Antibody recognition of a mixed polar and hydrophobic site on a GIY-YIG domain

A surface that mixes exposed backbone, charged groups and hydrophobic side chains poses a particular chemical problem: a binder must cover the nonpolar parts while replacing the hydrogen bonds that the polar parts make with water. The site considered here lies on a GIY-YIG domain-containing protein from a Puniceicoccaceae bacterium, and the binder is an antibody Fv.

Target sequence: MSSYSQSGTWSVYIIRCADSTLYTGISTNVTRRFEEHTSSSPRSAKYLRGRTPLELIYAKEIGTQSEATIEERRIKALTKAQKLNLVAELS

Starting design: VH: DVQLQESGPGLVKPSQSLSLTCTVTGYSITRGGYWNWIRQFPGNELEWMGYIHYLGFISYNPSLKSRISITRDTSKNQFFLQLNPVTTEDTATYYCARSIFGSSGFDYWGQGTLVTVSA VL: DIKMTQSPSLMSASPGEKVTMTCSASSSSIYLYWYQQKPRSSPKPWIYLISKLASGVPARFSGSGSGTSYSLTISSMEAEDAATYYCQQHFIPRITFGAGTKLEIK

Here is the predicted structure of the unmutated complex.
Amino acid sequence: MSSYSQSGTWSVYIIRCADSTLYTGISTNVTRRFEEHTSSSPRSAKYLRGRTPLELIYAKEIGTQSEATIEERRIKALTKAQKLNLVAELS
Amino acid sequence: DVQLQESGPGLVKPSQSLSLTCTVTGYSITRGGYWNWIRQFPGNELEWMGYIHYLGFISYNPSLKSRISITRDTSKNQFFLQLNPVTTEDTATYYCARSIFGSSGFDYWGQGTLVTVSA
Amino acid sequence: DIKMTQSPSLMSASPGEKVTMTCSASSSSIYLYWYQQKPRSSPKPWIYLISKLASGVPARFSGSGSGTSYSLTISSMEAEDAATYYCQQHFIPRITFGAGTKLEIK
Repeated sequence: MSSYSQSGTWSVYIIRCADSTLYTGISTNVTRRFEEHTSSSPRSAKYLRGRTPLELIYAKEIGTQSEATIEERRIKALTKAQKLNLVAELS
Repeated sequence: DVQLQESGPGLVKPSQSLSLTCTVTGYSITRGGYWNWIRQFPGNELEWMGYIHYLGFISYNPSLKSRISITRDTSKNQFFLQLNPVTTEDTATYYCARSIFGSSGFDYWGQGTLVTVSA
Repeated sequence: DIKMTQSPSLMSASPGEKVTMTCSASSSSIYLYWYQQKPRSSPKPWIYLISKLASGVPARFSGSGSGTSYSLTISSMEAEDAATYYCQQHFIPRITFGAGTKLEIK
């Protein structure tokens, strides 16, 4: 009985790619999800597979999947500069 | 106010292990940021050694990857450097430093600790 | 391998002179930083993301560049600006510093 469906708290995260582009995603377990992206796993995002090595630069707990999806969409619409400002707020 | 302070032995013999502690006050090492070790050689060249990310991910300078270990104790708000084995070429001032990606870079540094590797 | 080359390694300027030092990288990135270091002190953040001034940095400093070539400029040299300046890029997996430019007052 193993499941990758999650009911816990959803987080949004940002990955910096080797080509300096930024990728946004959501997950209930950012650590596991990032490790999946850095491996040869079929579960890794197609966009990221050609852009290794990767670096996780931001993660924030949001709440429900619906709330995290809204935040993911908002972040994806930001410019690169605006995403970097978001990351800098961790200070 | 965020402060970092290095501690550890200032003299190490070749082929032994170098161990340093960075103690952080004023900011939790699990709240954010990258927790870095950087060293400066006697000729003033700077070398980034590695970091432990606030989520626990580790990244090492590939030139050191067989010899370096960075760990942390979140209950004490500390992170650690081990370098094993050392040679006289590892003589340097060792700094710990915080960085926040997309911000001003390495914004808080310890005062540095000189480590001499000598027989 | 990734290299950062700073030029010149040593320079002097009189008070009021314009100063320009350069940093070139083997690969391009917007994650380019400058640090100021004085003797017996740790480096201080000076310029980040190519052109943004760190807190407390005088307005006479500016950063510029694109691709693989970057500059730090002082519009009018002051005695307190004498220091060593390092550029740094945040590559993956490594963070790389240049060898530094030592700036002296004449």

Binder residues are marked VH or VL, and unmarked residues belong to the target. Numbering is sequential along each chain and follows no antibody scheme. All structures, and all gains and losses in binding, are computed rather than measured. Each mutant is compared with the reference, the best design so far.

(1) With I to N at VH position 100, the predicted strength of binding shrinks sharply. The isoleucine, in CDR-H3, rests against A88, L90 and S91 at the target's C-terminus, whereas the mutant cannot be placed reliably. A polar amide probably suits this largely nonpolar patch poorly. The starting design remains the reference.

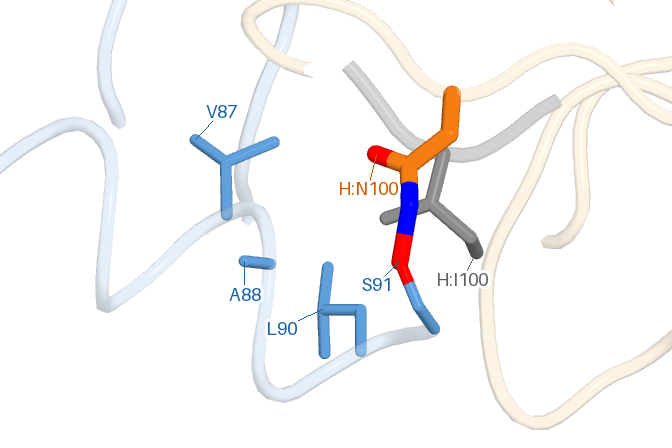
I to N at VH position 100 beside V87, A88, L90 and S91, with the old side chain gray, the new orange and the target's residues blue. Dashes in these pictures mark polar contacts in a single prediction; a bond that most other predictions lack is treated as absent in the text.

(2) In the presence of F to W at VH position 101 and Y to I at VL position 31, modelled binding appears greatly diminished. Both original rings contact R16 and L84, and VH F101 also reaches I57. No dependable complex emerges, and the two edits cannot be judged separately.

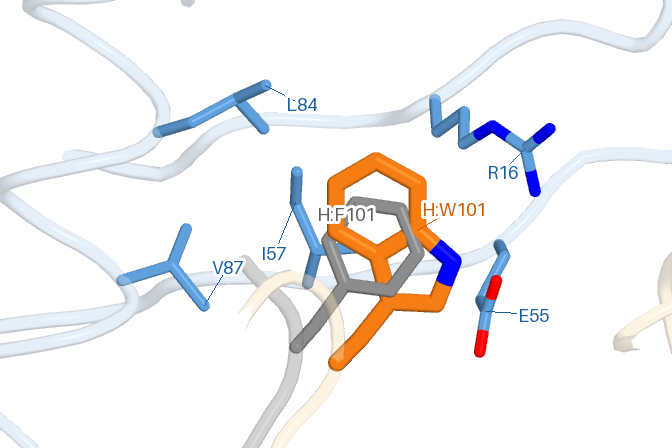
F to W at VH position 101, near R16, I57 and L84.

(3) The mutant with H to F at VH position 53 is predicted to bind better. This CDR-H2 residue trades a hydrogen bond to the L56 backbone for packing against L56 and I57, while VH Y34 loses its hydrogen bond to E55. Covering the hydrophobic strand apparently outweighs both losses. The mutant becomes the reference.

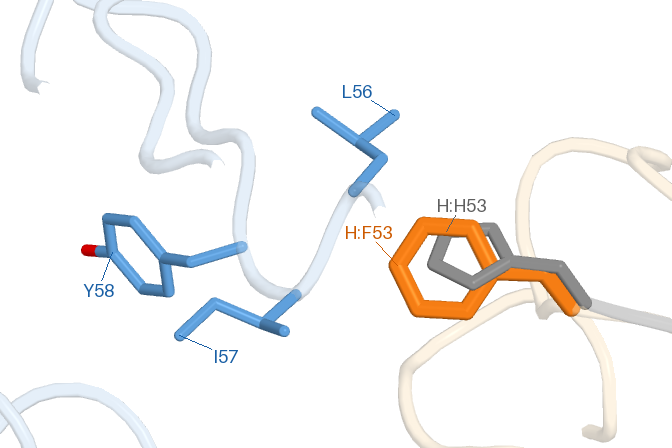
H to F at VH position 53, alongside L56, I57 and Y58.

(4) What T in place of I at VH position 100 does is reduce computed binding. In the reference, isoleucine spans V87, A88, L90 and S91. Threonine keeps only S91, and VH R31 loses its hydrogen bond to that residue's backbone. The smaller, more polar side chain seems unable to cover the patch, and isoleucine stays.

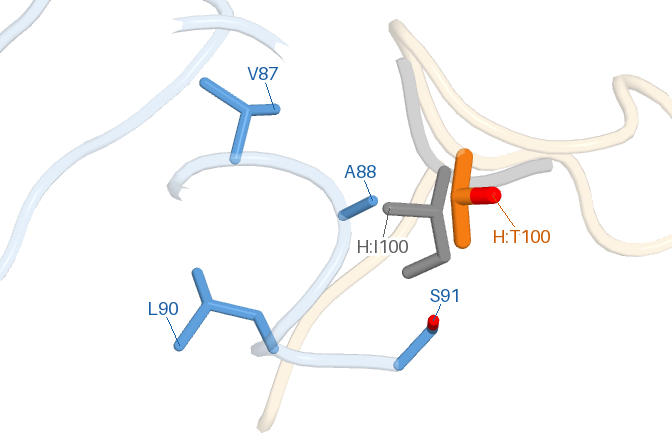
I to T at VH position 100, with V87, A88, L90 and S91.

(5) For R to I at VH position 98, the predicted direction of binding is steeply downward. The arginine, at the base of CDR-H3, contacts only S91, yet the mutant has no well-defined placement. That contact hardly explains so large an effect. The arginine may support the loop or complement the charge of the chain terminus.

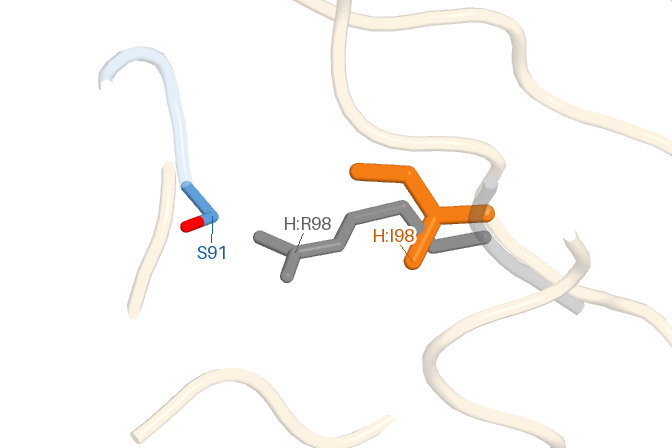
R to I at VH position 98, next to S91.

(6) With R to L at VH position 31 and F to L at VH position 53, the expected strength of binding falls greatly. The edits remove the CDR-H1 side chain that bonds to the S91 backbone and the ring that covers L56 and I57. Either loss could explain why no reliable complex is found.

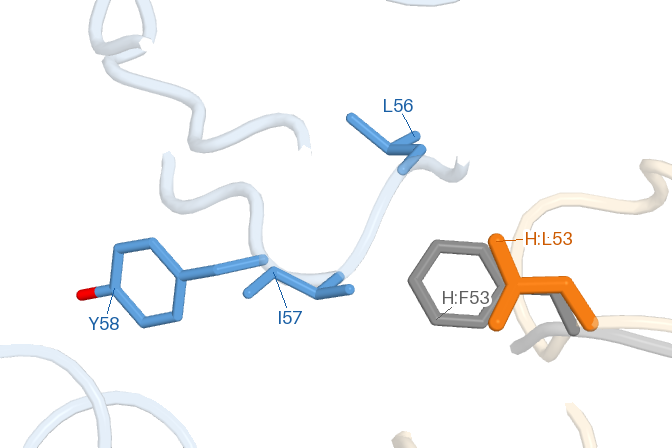
F to L at VH position 53, facing L56, I57 and Y58.

(7) In the presence of I to F at VH position 100, predicted binding appears diminished. The ring retains L90 and S91 but gives up V87 and A88. VH F101 also loses contact with R16 and L84, and VH Y34 with E55. Since asparagine and threonine also fall short, this position seems to need isoleucine's shape as well as its hydrophobicity.

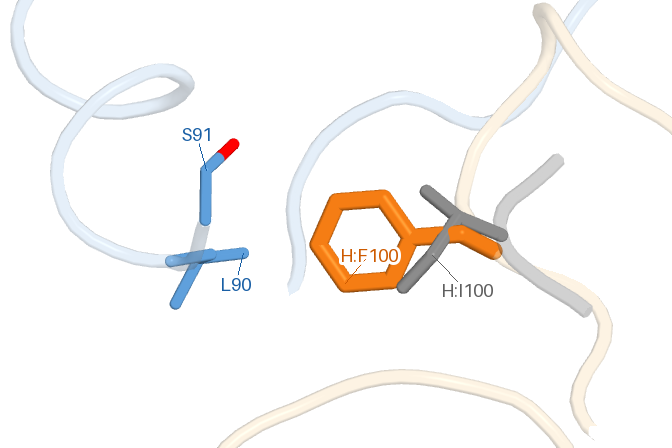
I to F at VH position 100, beside L90 and S91.

(8) The mutant with F to M at VH position 57 and G to E at VH position 102 is expected to bind far worse. In the reference, the CDR-H2 ring lies against T31, F34 and L56, and the CDR-H3 glycine grazes L84. The mutant finds no convincing orientation. A charged side chain may be hard to accommodate in place of glycine, but neither edit is isolated.

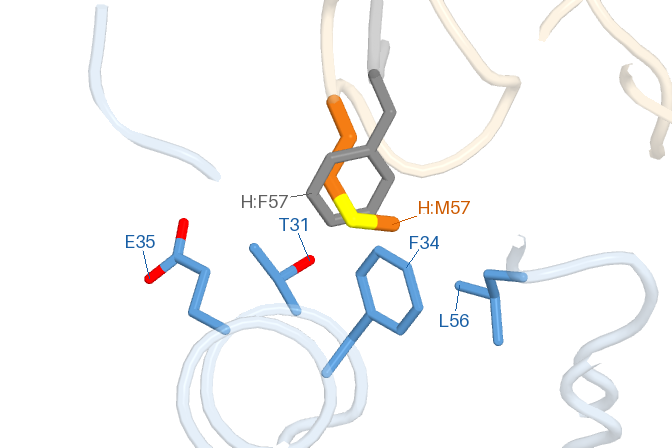
F to M at VH position 57, near T31, F34, E35 and L56.

(9) The effect of F to D at VH position 57 is to reduce modelled binding severely. Packing against T31, F34 and L56 gives way to an uncertain complex. A carboxylate would probably be costly to bury on this hydrophobic patch, and nearby E35 may repel it.

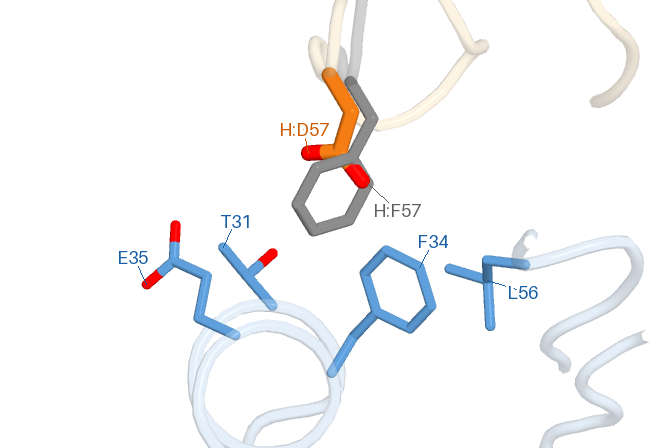
F to D at VH position 57, with T31, F34, E35 and L56.

(10) For I to V at VL position 92, the computed direction of binding is upward. This CDR-L3 residue keeps R16, P53 and L54 and exchanges E55 for A18. VL P93 now meets P53 and E55, and VH F57 reaches E35. Removing one carbon may let the loop settle more closely. The edit joins VH F53 in the reference.

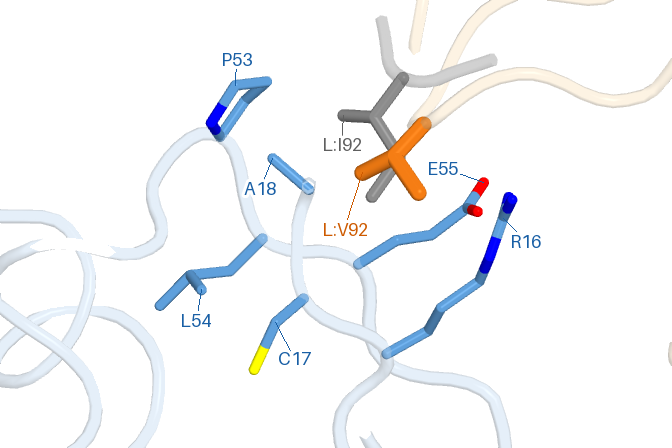
I to V at VL position 92, among R16, A18, P53, L54 and E55.

(11) With Y to H at VH position 54, the predicted strength of binding drops steeply. The CDR-H2 tyrosine hydrogen bonds to the A59 backbone and leans on L90, whereas the mutant lacks a trustworthy placement. Histidine is plausibly too short to do both jobs.

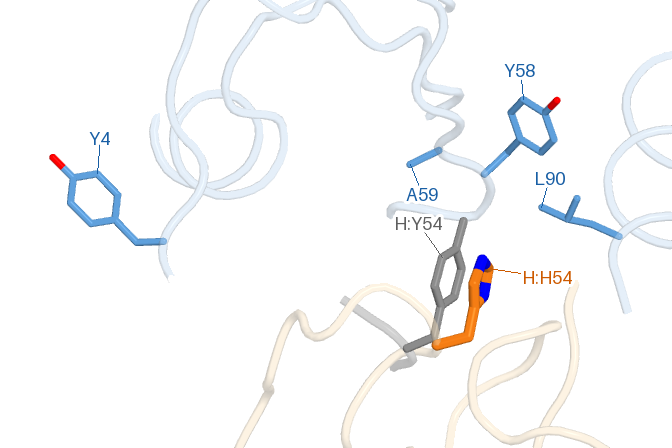
Y to H at VH position 54, near Y4, Y58, A59 and L90.

(12) In the presence of R to P at VH position 98 and F to S at VH position 101, computed binding appears much diminished. The arginine only brushes S91 in the reference, while the phenylalanine covers R16, I57 and L84. No clear binding mode survives. Proline could distort CDR-H3 and serine could leave a gap, but their shares are unknown.

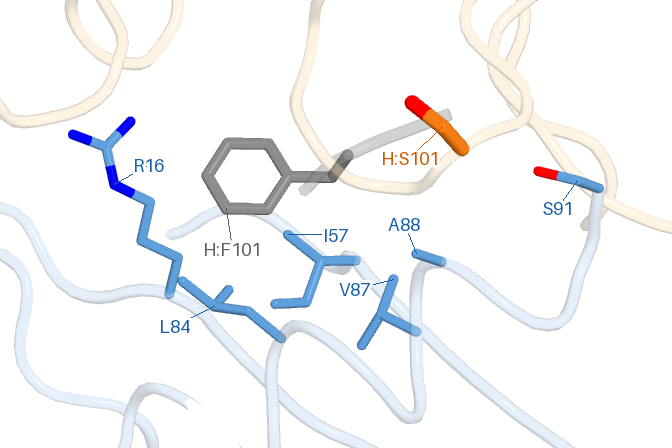
F to S at VH position 101, facing R16, I57 and L84.

(13) The mutant with Y to L at VH position 27 and R to S at VH position 98 is predicted to bind far worse. Leucine cannot reproduce the CDR-H1 tyrosine's hydrogen bond to the L90 backbone, and the arginine beside S91 is again removed. The complex is poorly defined. Given the fifth mutant, losing the arginine might suffice, so the tyrosine's importance remains open.

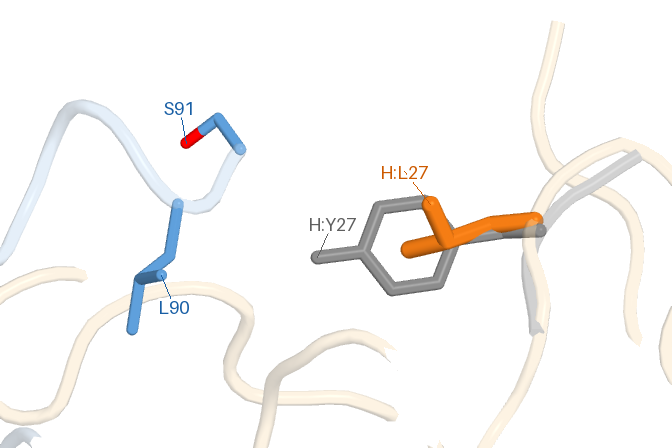
Y to L at VH position 27, beside L90 and S91.

(14) What G to S at VH position 102 does is cut predicted binding drastically. The glycine lightly touches L84 and A88, but the mutant shifts on the target, leaving serine in marginal contact with E55 and L56. Consistent with the eighth mutant, this position may lack room for a side chain or need a backbone conformation that favors glycine.

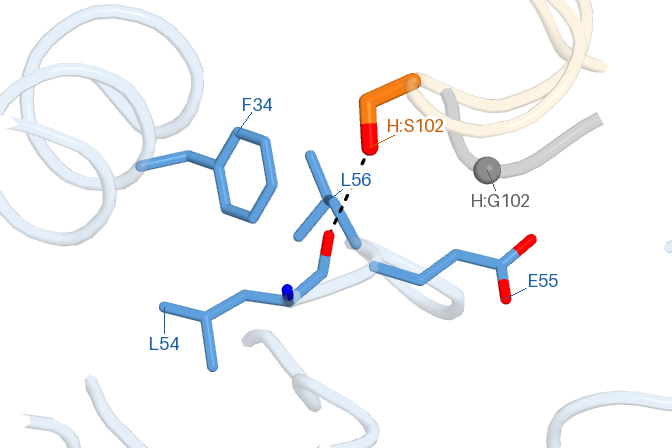
G to S at VH position 102, with F34, L54, E55 and L56.

(15) For I to T at VH position 58 together with P to G at VL position 93, the modelled trend in binding is upward. Neither residue at VH position 58 contacts the target steadily. In CDR-L3, proline's packing against P53 and E55 is replaced by a hydrogen bond from the glycine backbone to E55, while VL V92 regains E55 and releases A18. Glycine offers an amide hydrogen that proline lacks, a plausible but unisolated source of the gain. Both edits enter the reference.

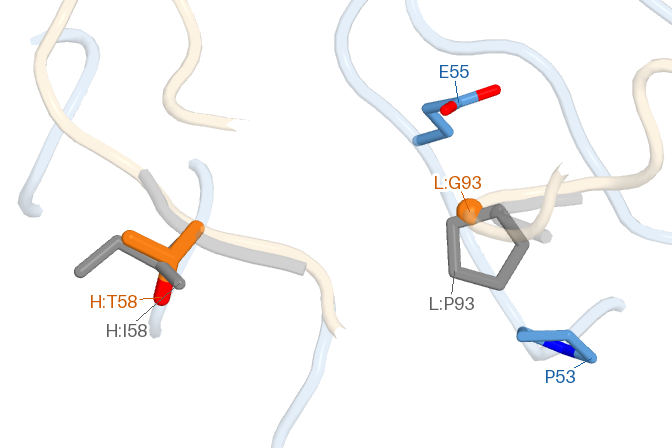
P to G at VL position 93 and I to T at VH position 58, shown with P53 and E55.

(16) With L to I at VH position 55 and F to V at VH position 57, the predicted strength of binding grows. VH I55 keeps V30 and A59, adds Y4, and bonds through its backbone to S2. VH V57 still covers T31, F34 and L56 but leaves E35. Elsewhere, VH Y51 gains packing with E55, VH Y54 with Y4, and VL V92 with C17. In exchange, VH I100 loses L90, VL Y31 loses L84, and VL H90 loses its backbone hydrogen bond to R16. Engaging the target's N-terminus may outweigh these losses, although the credit belongs to the pair. Both edits are kept.

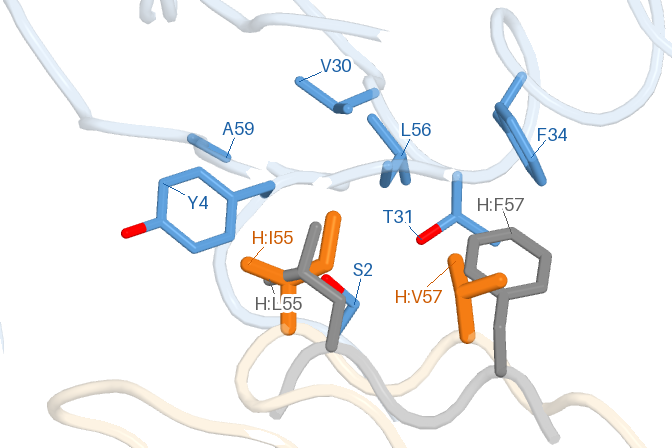
L to I at VH position 55 and F to V at VH position 57, among S2, Y4, V30, T31, F34, L56 and A59.

This last reference is the best design overall and is predicted to bind far better than the start, with a confidently modelled interface. It carries VH F53, I55, V57 and T58, and VL V92 and G93.

Final design: VH: DVQLQESGPGLVKPSQSLSLTCTVTGYSITRGGYWNWIRQFPGNELEWMGYIFYIGVTSYNPSLKSRISITRDTSKNQFFLQLNPVTTEDTATYYCARSIFGSSGFDYWGQGTLVTVSA VL: DIKMTQSPSLMSASPGEKVTMTCSASSSSIYLYWYQQKPRSSPKPWIYLISKLASGVPARFSGSGSGTSYSLTISSMEAEDAATYYCQQHFVGRITFGAGTKLEIK

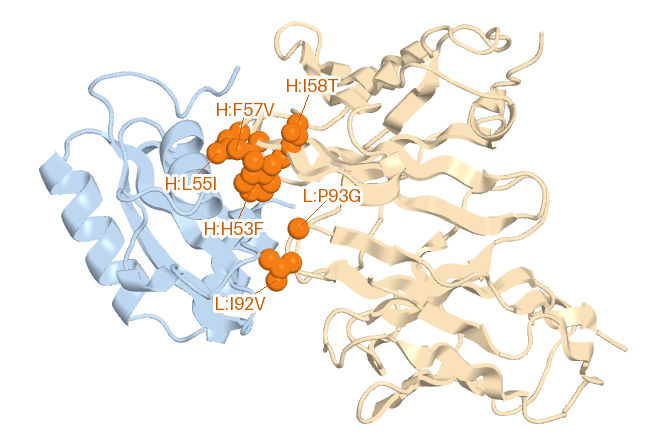
The whole final complex, with the target pale blue, the binder pale orange and the side chains that differ from the start as orange spheres.

The predictions favor hydrophobic cover of the central strand and neighboring helix, combined with hydrogen bonds to exposed backbone. In CDR-H2, this means phenylalanine at VH 53 over L56 and I57, tyrosine at VH 54 reaching the A59 backbone, and nonpolar side chains at VH 55 and 57, where isoleucine and valine do well together. E55 takes hydrogen bonds from VH Y51, VL H90 and the backbone of VL G93, beside a compact valine at VL 92. In CDR-H3, the preferred residues remain VH R98, I100 and G102, along with VH F101 against R16, I57 and L84, although that ring is tested only in paired edits. The predictions disfavor polar or aromatic replacements at VH 100, a carboxylate at VH 57, histidine at VH 54, an added side chain at VH 102 and loss of the arginine at VH 98.